Nanobody variants against a Methanobacterium DUF1292 protein

The target is a DUF1292 domain-containing protein from Methanobacterium. The site centres on its strands, where hydrophobic side chains and exposed backbone are bordered by mostly acidic residues. The binder is a 123-residue nanobody. All structures and outcomes here are computed, and none comes from an experiment.

Target sequence: MDKDEFVEQISKGQENVVGVEFDENEVDVVYDVTDPDTGEYDPLVVIDTANMAHEHKINGKLLSLNFFEDGDLRCARLCLNIDILNDDDLLL

Starting nanobody: EVQVVESGGGLVQPGGSLRLSCAASGFTFSVSNRIMAWYRQAPGNQHERVAIIFDNGRTKYPDSVKGRFTISRDNAKNTGYLQMNSLKSEDTAVYYCARVRLGPGGFGFDYYWGQGTQVTVSS

The two are predicted to dock like this:
Amino acid sequence: MDKDEFVEQISKGQENVVGVEFDENEVDVVYDVTDPDTGEYDPLVVIDTANMAHEHKINGKLLSLNFFEDGDLRCARLCLNIDILNDDDLLL
Amino acid sequence: EVQVVESGGGLVQPGGSLRLSCAASGFTFSVSNRIMAWYRQAPGNQHERVAIIFDNGRTKYPDSVKGRFTISRDNAKNTGYLQMNSLKSEDTAVYYCARVRLGPGGFGFDYYWGQGTQVTVSS
Repeated sequence: MDKDEFVEQISKGQENVVGVEFDENEVDVVYDVTDPDTGEYDPLVVIDTANMAHEHKINGKLLSLNFFEDGDLRCARLCLNIDILNDDDLLL
Repeated sequence: EVQVVESGGGLVQPGGSLRLSCAASGFTFSVSNRIMAWYRQAPGNQHERVAIIFDNGRTKYPDSVKGRFTISRDNAKNTGYLQMNSLKSEDTAVYYCARVRLGPGGFGFDYYWGQGTQVTVSS
């Protein structure tokens, strides 16, 4: 699966994807978790992101979940240990 | 080495339109995303992001330009664009293109900036 195909698939259920990076068997996904009304972290989106990370943790794929800010963006970065070219169950 | 070069700036009358281009070279996409942003800075002001386009194609704009500015990209040419319509004197600034990657260490973004292109909106 190439990057464009992966970005399209992961974005279908989660349109707040900002960016994706690949490095061997690791993939990082960055999500926009900004509240559009306040400019702060959206607590519902943060919770949804943490639940997704927990599902990956149960499946042994989670490397990290970190939060950061960039100007008016509040972001969550999810790092997974997976081989997306050969793993048909990558997407939840 | 990554180089980012803006072009298309100039003098335009209020209400006019201008299209900026952002060409990148030396940039590899094998380990990078395609996030692109446009910033502007007028004398005495801080940098303001006026458009961003994410890997999935979703865009965001501040209220000051929403509905007037449109960011786009051509990934095959490694080039981005900013279409600016209904220009106002307040839009006068140096416009900078930024190519954006996810930073190392699980945090932040790495920015690759151009030198800027002047846009002047004046009668």

Numbering runs sequentially along each chain, without an antibody scheme. Initially, the binder's CDR2 hydrogen-bonds to the target backbone between E15 and V20, while F54 rests on target V18 and L73. In CDR3, L102 and F109 both meet target V30, R101 pairs with target E21, and Y111 hydrogen-bonds to target D70. Each mutant is compared with its parent sequence, the best design so far. All changes are in the binder.

1. N33R in CDR1 is paired with G103E in CDR3. N33 grazes target V20 and E21, and the G103 backbone hydrogen-bonds to target R77. The modelled interface deteriorates sharply, and no reliable pose emerges. Both new charges look complementary to nearby target residues, so charge matching alone seems a poor guide here.

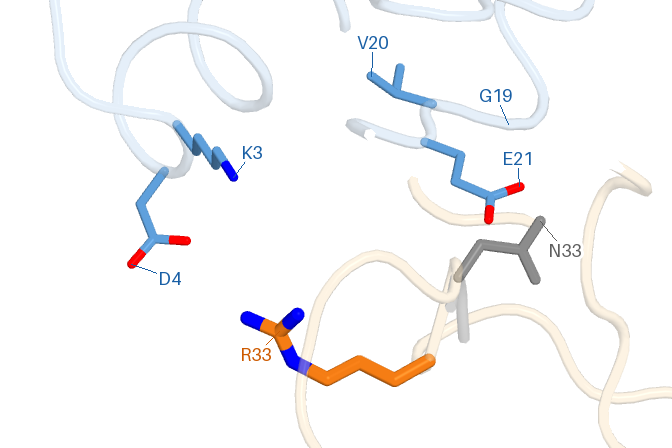
N33R near target G19, V20 and E21, with the old side chain gray, the new one orange and target residues blue. Only one of the repeated predictions is pictured each time, with dashes for its possible hydrogen bonds; the text counts only contacts that most of the models share.

2. G103W and G106Y put aromatic rings into CDR3, where G103 bonds to target R77 and G106 only brushes target N66 and R77. The modelled interface deteriorates. The binder cannot be placed with confidence; the rings may crowd the loop or alter its shape, but their effects cannot be separated.

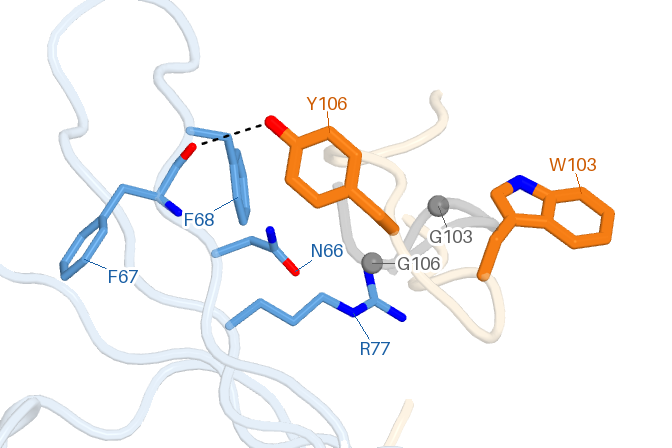
G103W and G106Y with target N66, F67, F68 and R77.

3. G108L replaces a CDR3 glycine in marginal contact with target F68 and R77. This single change makes the modelled interface deteriorate severely. No dependable pose remains, suggesting that the position needs glycine's small size or backbone freedom.

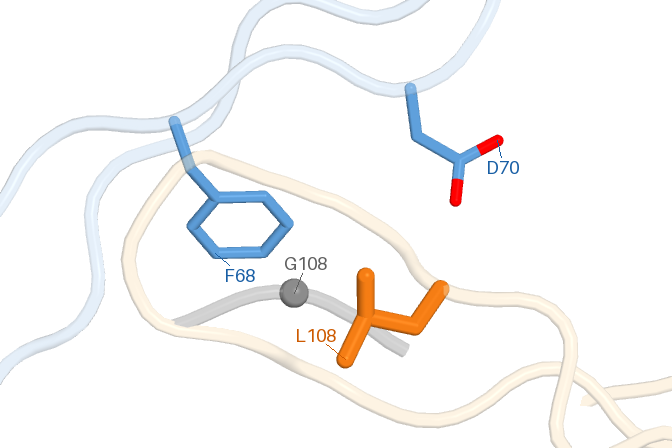
G108L laid onto the parent's pose, beside target F68 and D70.

4. This mutant combines G103F, at the backbone link to target R77, with G108V, at the light contact with target F68 and R77. The modelled interface deteriorates and the pose is uncertain. Branched valine could restrict the loop, although the phenylalanine may also contribute.

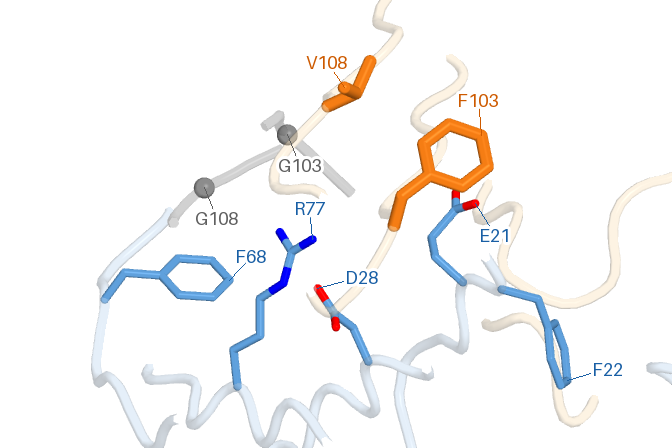
G103F and G108V laid onto the parent's pose, with target E21, D28, F68 and R77.

5. G103A adds a methyl group to the residue whose backbone bonds to target R77. The modelled interface improves, and this mutant becomes the parent sequence. A103 keeps that bond, the G106 backbone also reaches R77, and P104 and F107 gain packing against target D23 and F68, respectively. Binder I35 loses target V18, and L102 loses R77. Alanine may steady a useful loop shape while adding little bulk.

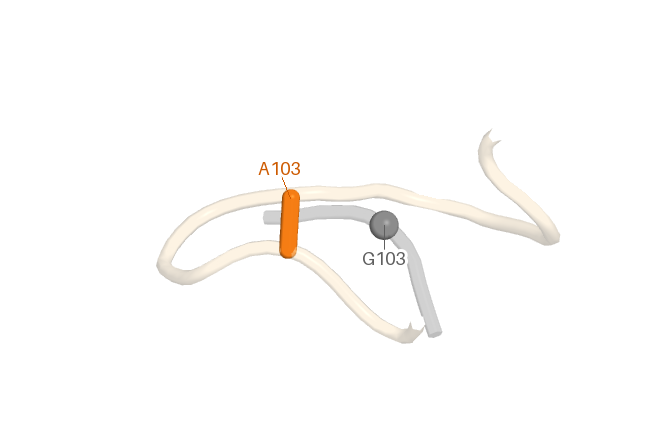
G103A with the old binder laid onto the new pose and no target residue close enough to draw.

6. S32R in CDR1 accompanies F54Y in CDR2. S32 lies just within reach of target V7 and V20, while F54 rests against target V18 and L73. The modelled interface deteriorates greatly. With no trustworthy pose, it is unclear whether the long charged side chain, the added hydroxyl or both are responsible.

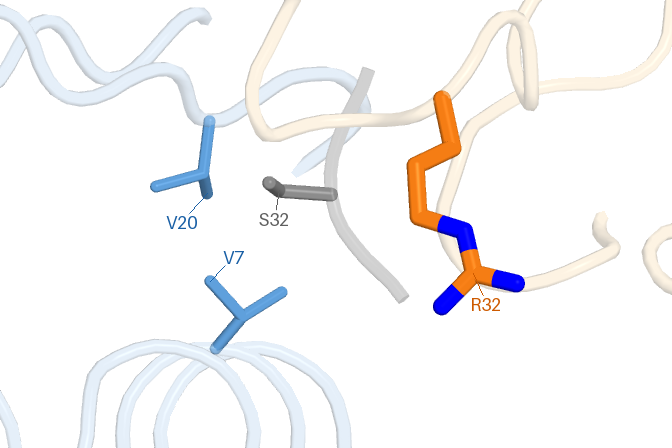
S32R laid onto the parent's pose, near target V7 and V20.

7. S32F and F54W enlarge the same pair, the serine skimming target V7 and V20 and the ring covering target V18 and L73. A large deterioration of the modelled interface follows, leaving the binder's placement unresolved. Crowding is plausible at either position.

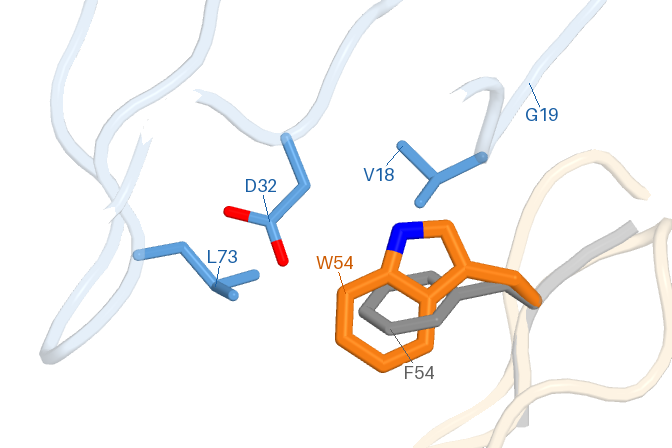
F54W laid onto the parent's pose, among target V18, G19, D32 and L73.

8. N56S in CDR2 comes with F107P in CDR3. N56 hydrogen-bonds to the backbone of target E15 and V17, and F107 lies across target N66, F67 and F68. The modelled interface improves markedly, and both changes enter the parent sequence. S56 keeps the hydrogen bonds and packs against V17, while P107 retains F68. Binder I35 regains target V18 and F54 adds target V17 and D32, though K60 loses a salt bridge to target D72 and P104 leaves target D23. The shorter serine may let CDR2 settle closer and proline may stiffen CDR3, but neither is tested alone.

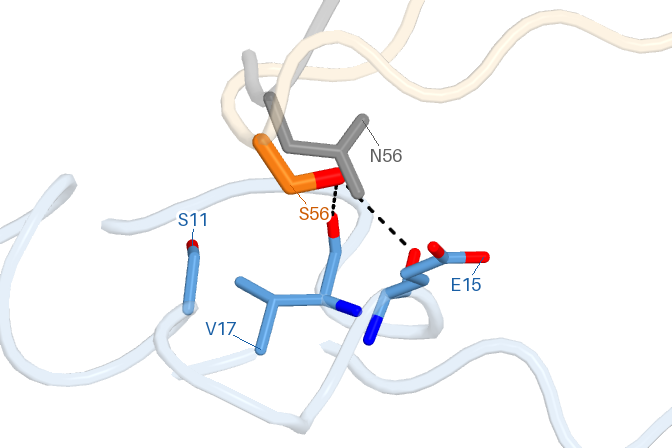
N56S beside target S11, E15 and V17.

9. F54L exchanges the ring that contacts target V17, V18, D32 and L73 for an aliphatic side chain. With this change the modelled interface deteriorates. L54 holds only V18, and new links from S32 to the target V20 backbone and from R34 to target E8 do not compensate. Leucine is probably too small to span this patch.

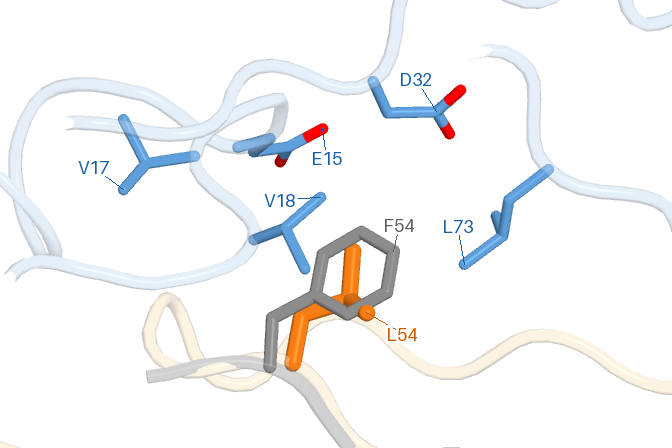
F54L with target V17, V18, D32 and L73.

10. S56L and R58Y both alter CDR2. S56 bonds to the backbone of target E15 and V17, and R58 leans on E15. The modelled interface deteriorates. L56 touches target S11 and V17 without those bonds, while Y58 contacts target E15 and N16 and hydrogen-bonds to D32. Binder F54 loses V17 and D32, and framework R49 loses its salt bridge to target D70. The added packing apparently cannot replace what is lost.

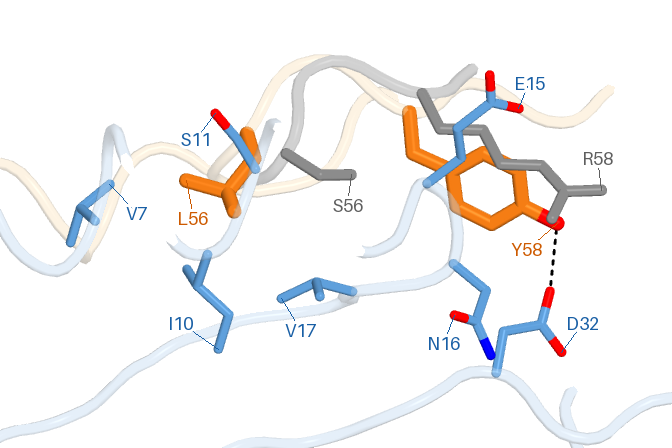
S56L and R58Y with target S11, E15, N16, V17 and D32.

11. P107M and F109V change CDR3, where P107 meets target F68 and F109 nestles among target V18, V30, F68, D70 and C75. The modelled interface deteriorates steeply. The binder adopts a different pose, with V109 against target Y41 and F67 and M107 scarcely reaching target E69. Losing an aromatic anchor, a loop constraint or both could explain the shift.

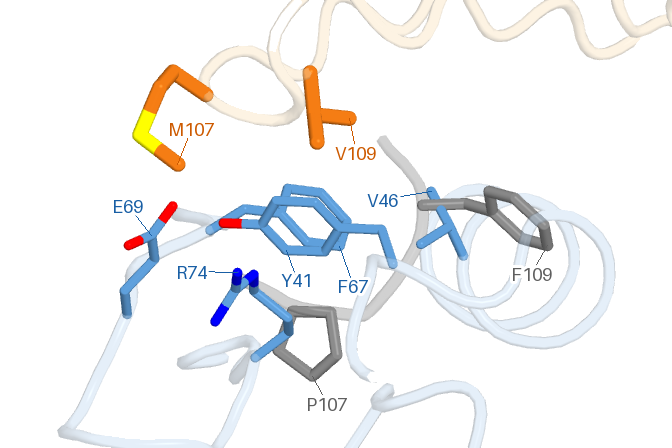
P107M and F109V near target Y41, F67 and E69, with the old binder laid onto the new pose.

12. In CDR2, I52T is combined with D55L. I52 makes only faint contact with target L73. D55 pairs backbone to backbone with target V18, touches G19 and hydrogen-bonds to the V20 backbone. Here the modelled interface deteriorates badly, with no credible pose. Threonine might weaken the support beneath CDR2, or leucine might fit poorly against the target strand.

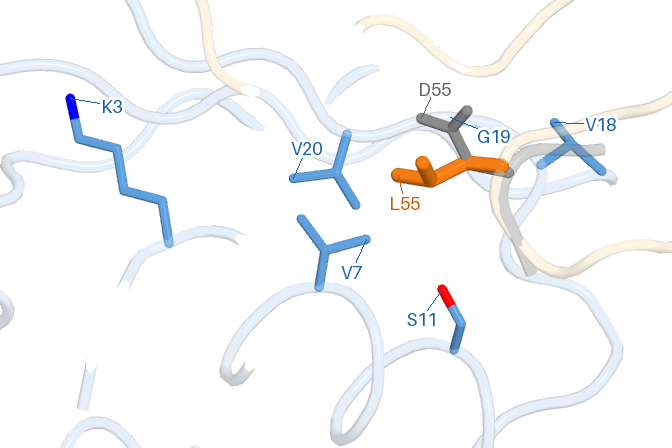
D55L near target V7, V18, G19 and V20.

13. I35L in CDR1 is joined by D55V. I35 contacts target V18 and G19, and D55 runs along target V18, G19 and V20. The modelled interface improves, making this mutant the parent sequence. L35 stays on V18. V55 gives up the V20 bond but keeps the backbone pairing and packs against target V7, V18 and G19. Binder S32 gains hydrogen bonds to target D4, and S56 gains backbone pairing with target V17. Valine favors strand geometry and removes a negative charge facing an acidic target, which may help, though L35 could share the credit.

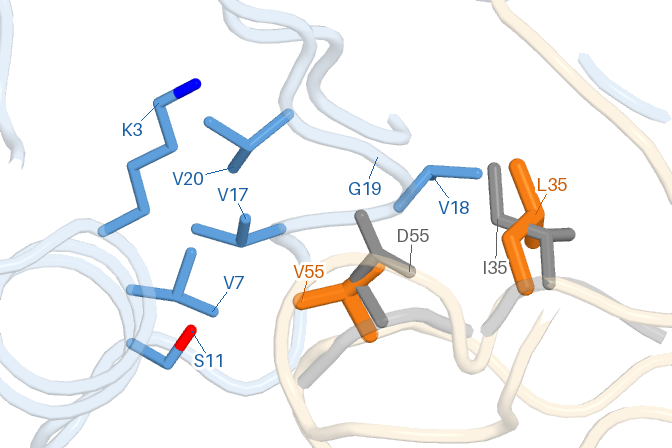
I35L and D55V with target V7, V17, V18, G19 and V20.

14. F109W enlarges the CDR3 ring seated among target V18, V30, F68, D70 and C75. The result is a deterioration of the modelled interface. W109 trades V30 for target L73, and binder V31 gains target F22, but S32 releases target D4 and V55 leaves target V7. The larger ring may nudge the binder away from the target helix.

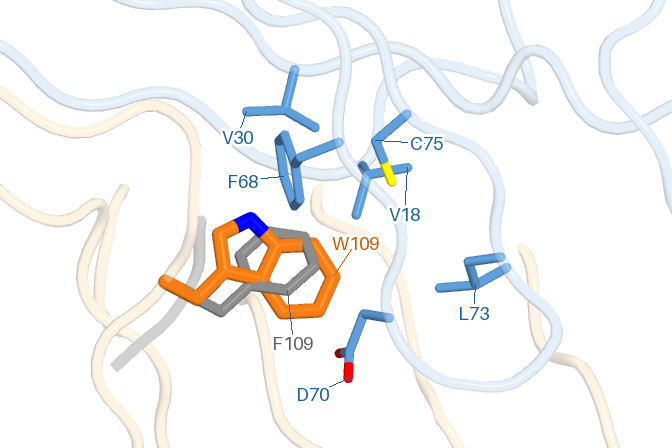
F109W among target V18, V30, F68, D70, L73 and C75.

15. F54Y, now alone, adds a hydroxyl to the ring lying on target V17, V18, D32 and L73. The modelled interface deteriorates. Y54 hydrogen-bonds to D32 but loses L73, as does binder K60, and R49 loses its bond to the target D70 backbone. Satisfying the hydroxyl seems to come at the expense of neighboring contacts.

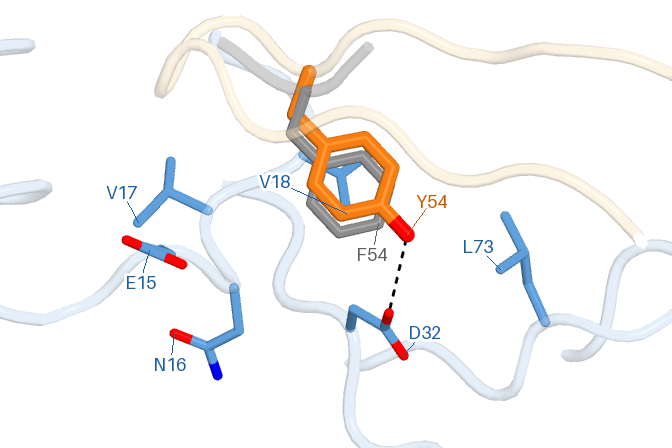
F54Y beside target V17, V18, D32 and L73.

16. L102Y and G108Y introduce tyrosines into CDR3. L102 fits among target G19, V20, E21, D28, V30 and R77, and the G108 backbone bonds to R77. The modelled interface deteriorates substantially. Y102 retains only the charged neighbors, and Y108 touches target F68 instead of bonding to R77. The A103 bond to R77 and the R101 salt bridge to E21 also disappear, suggesting that the added bulk unseats the loop.

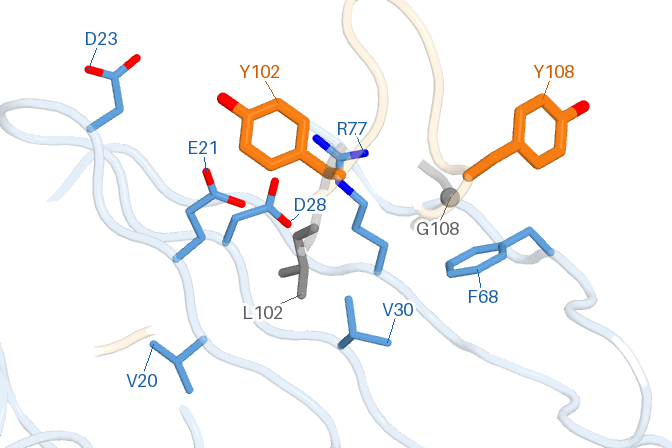
L102Y and G108Y with target V20, E21, D28, V30, F68 and R77.

17. S32Y and F54M replace the serine bonded to target D4 and the ring spanning target V17, V18, D32 and L73. Relative to the parent sequence, the modelled interface deteriorates. Y32 keeps the backbone bond to D4, loses the side-chain bond and packs against target K3, D4, V7 and F22. M54 retains just V18 and D32. Reduced coverage there echoes F54L, but either change could matter.

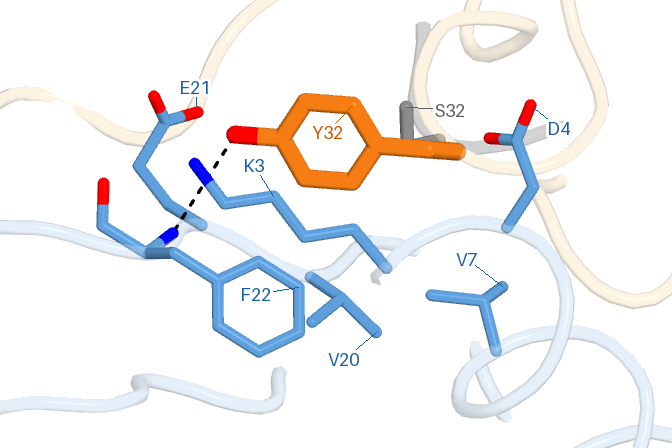
S32Y near target K3, D4, V7 and F22.

18. L35Y and F54S alter residues that share target V18, with F54 also reaching V17, D32 and L73. The modelled interface deteriorates strongly, and no convincing pose is found. Serine probably leaves the hydrophobic patch uncovered, and tyrosine at position 35 may add crowding.

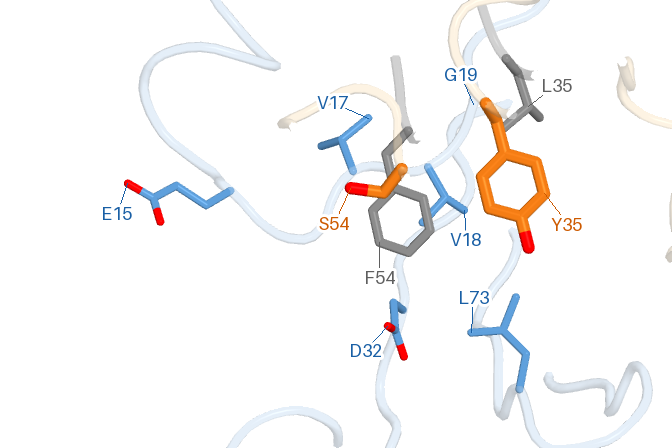
L35Y and F54S with target V17, V18, G19, D32 and L73.

The best design overall is mutant 13, carrying I35L, D55V, N56S, G103A and F107P. Its modelled interface is confidently predicted and greatly improved over the start.

Final nanobody: EVQVVESGGGLVQPGGSLRLSCAASGFTFSVSNRLMAWYRQAPGNQHERVAIIFVSGRTKYPDSVKGRFTISRDNAKNTGYLQMNSLKSEDTAVYYCARVRLAPGGPGFDYYWGQGTQVTVSS

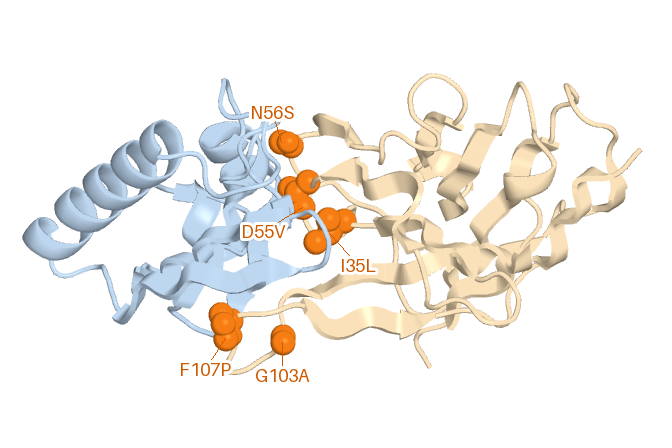
The whole final complex, with the target pale blue, the binder pale orange and side chains that differ from the start as orange spheres.

The predictions favor a binder that covers the hydrophobic surface around target V18, V30, F68 and L73 with closely fitted side chains. Phenylalanine is preferred at binder positions 54 and 109: leucine or tyrosine at 54 and tryptophan at 109 each do worse as single changes. L35 and L102 complete this packing. Along the target backbone from E15 to V18, the favored CDR2 has a compact hydrophobic V55 and a small hydrogen-bonding S56, although each arrives with a second change.

Near target R77, the models favor a compact CDR3 that offers its backbone through A103, P107 and G108. Polar contacts line the rim, joining binder S32 to target D4, R49 to D70 and D72, K60 to D32, R101 to E21 and Y111 to D70. Of these, only position 32 is varied, and never alone. The predictions argue against replacing G108, against shrinking or enlarging the phenylalanines and, from paired changes only, against bulky residues at 32, 102, 103 and 106. Extra contacts tend not to help when they displace existing packing or backbone hydrogen bonds.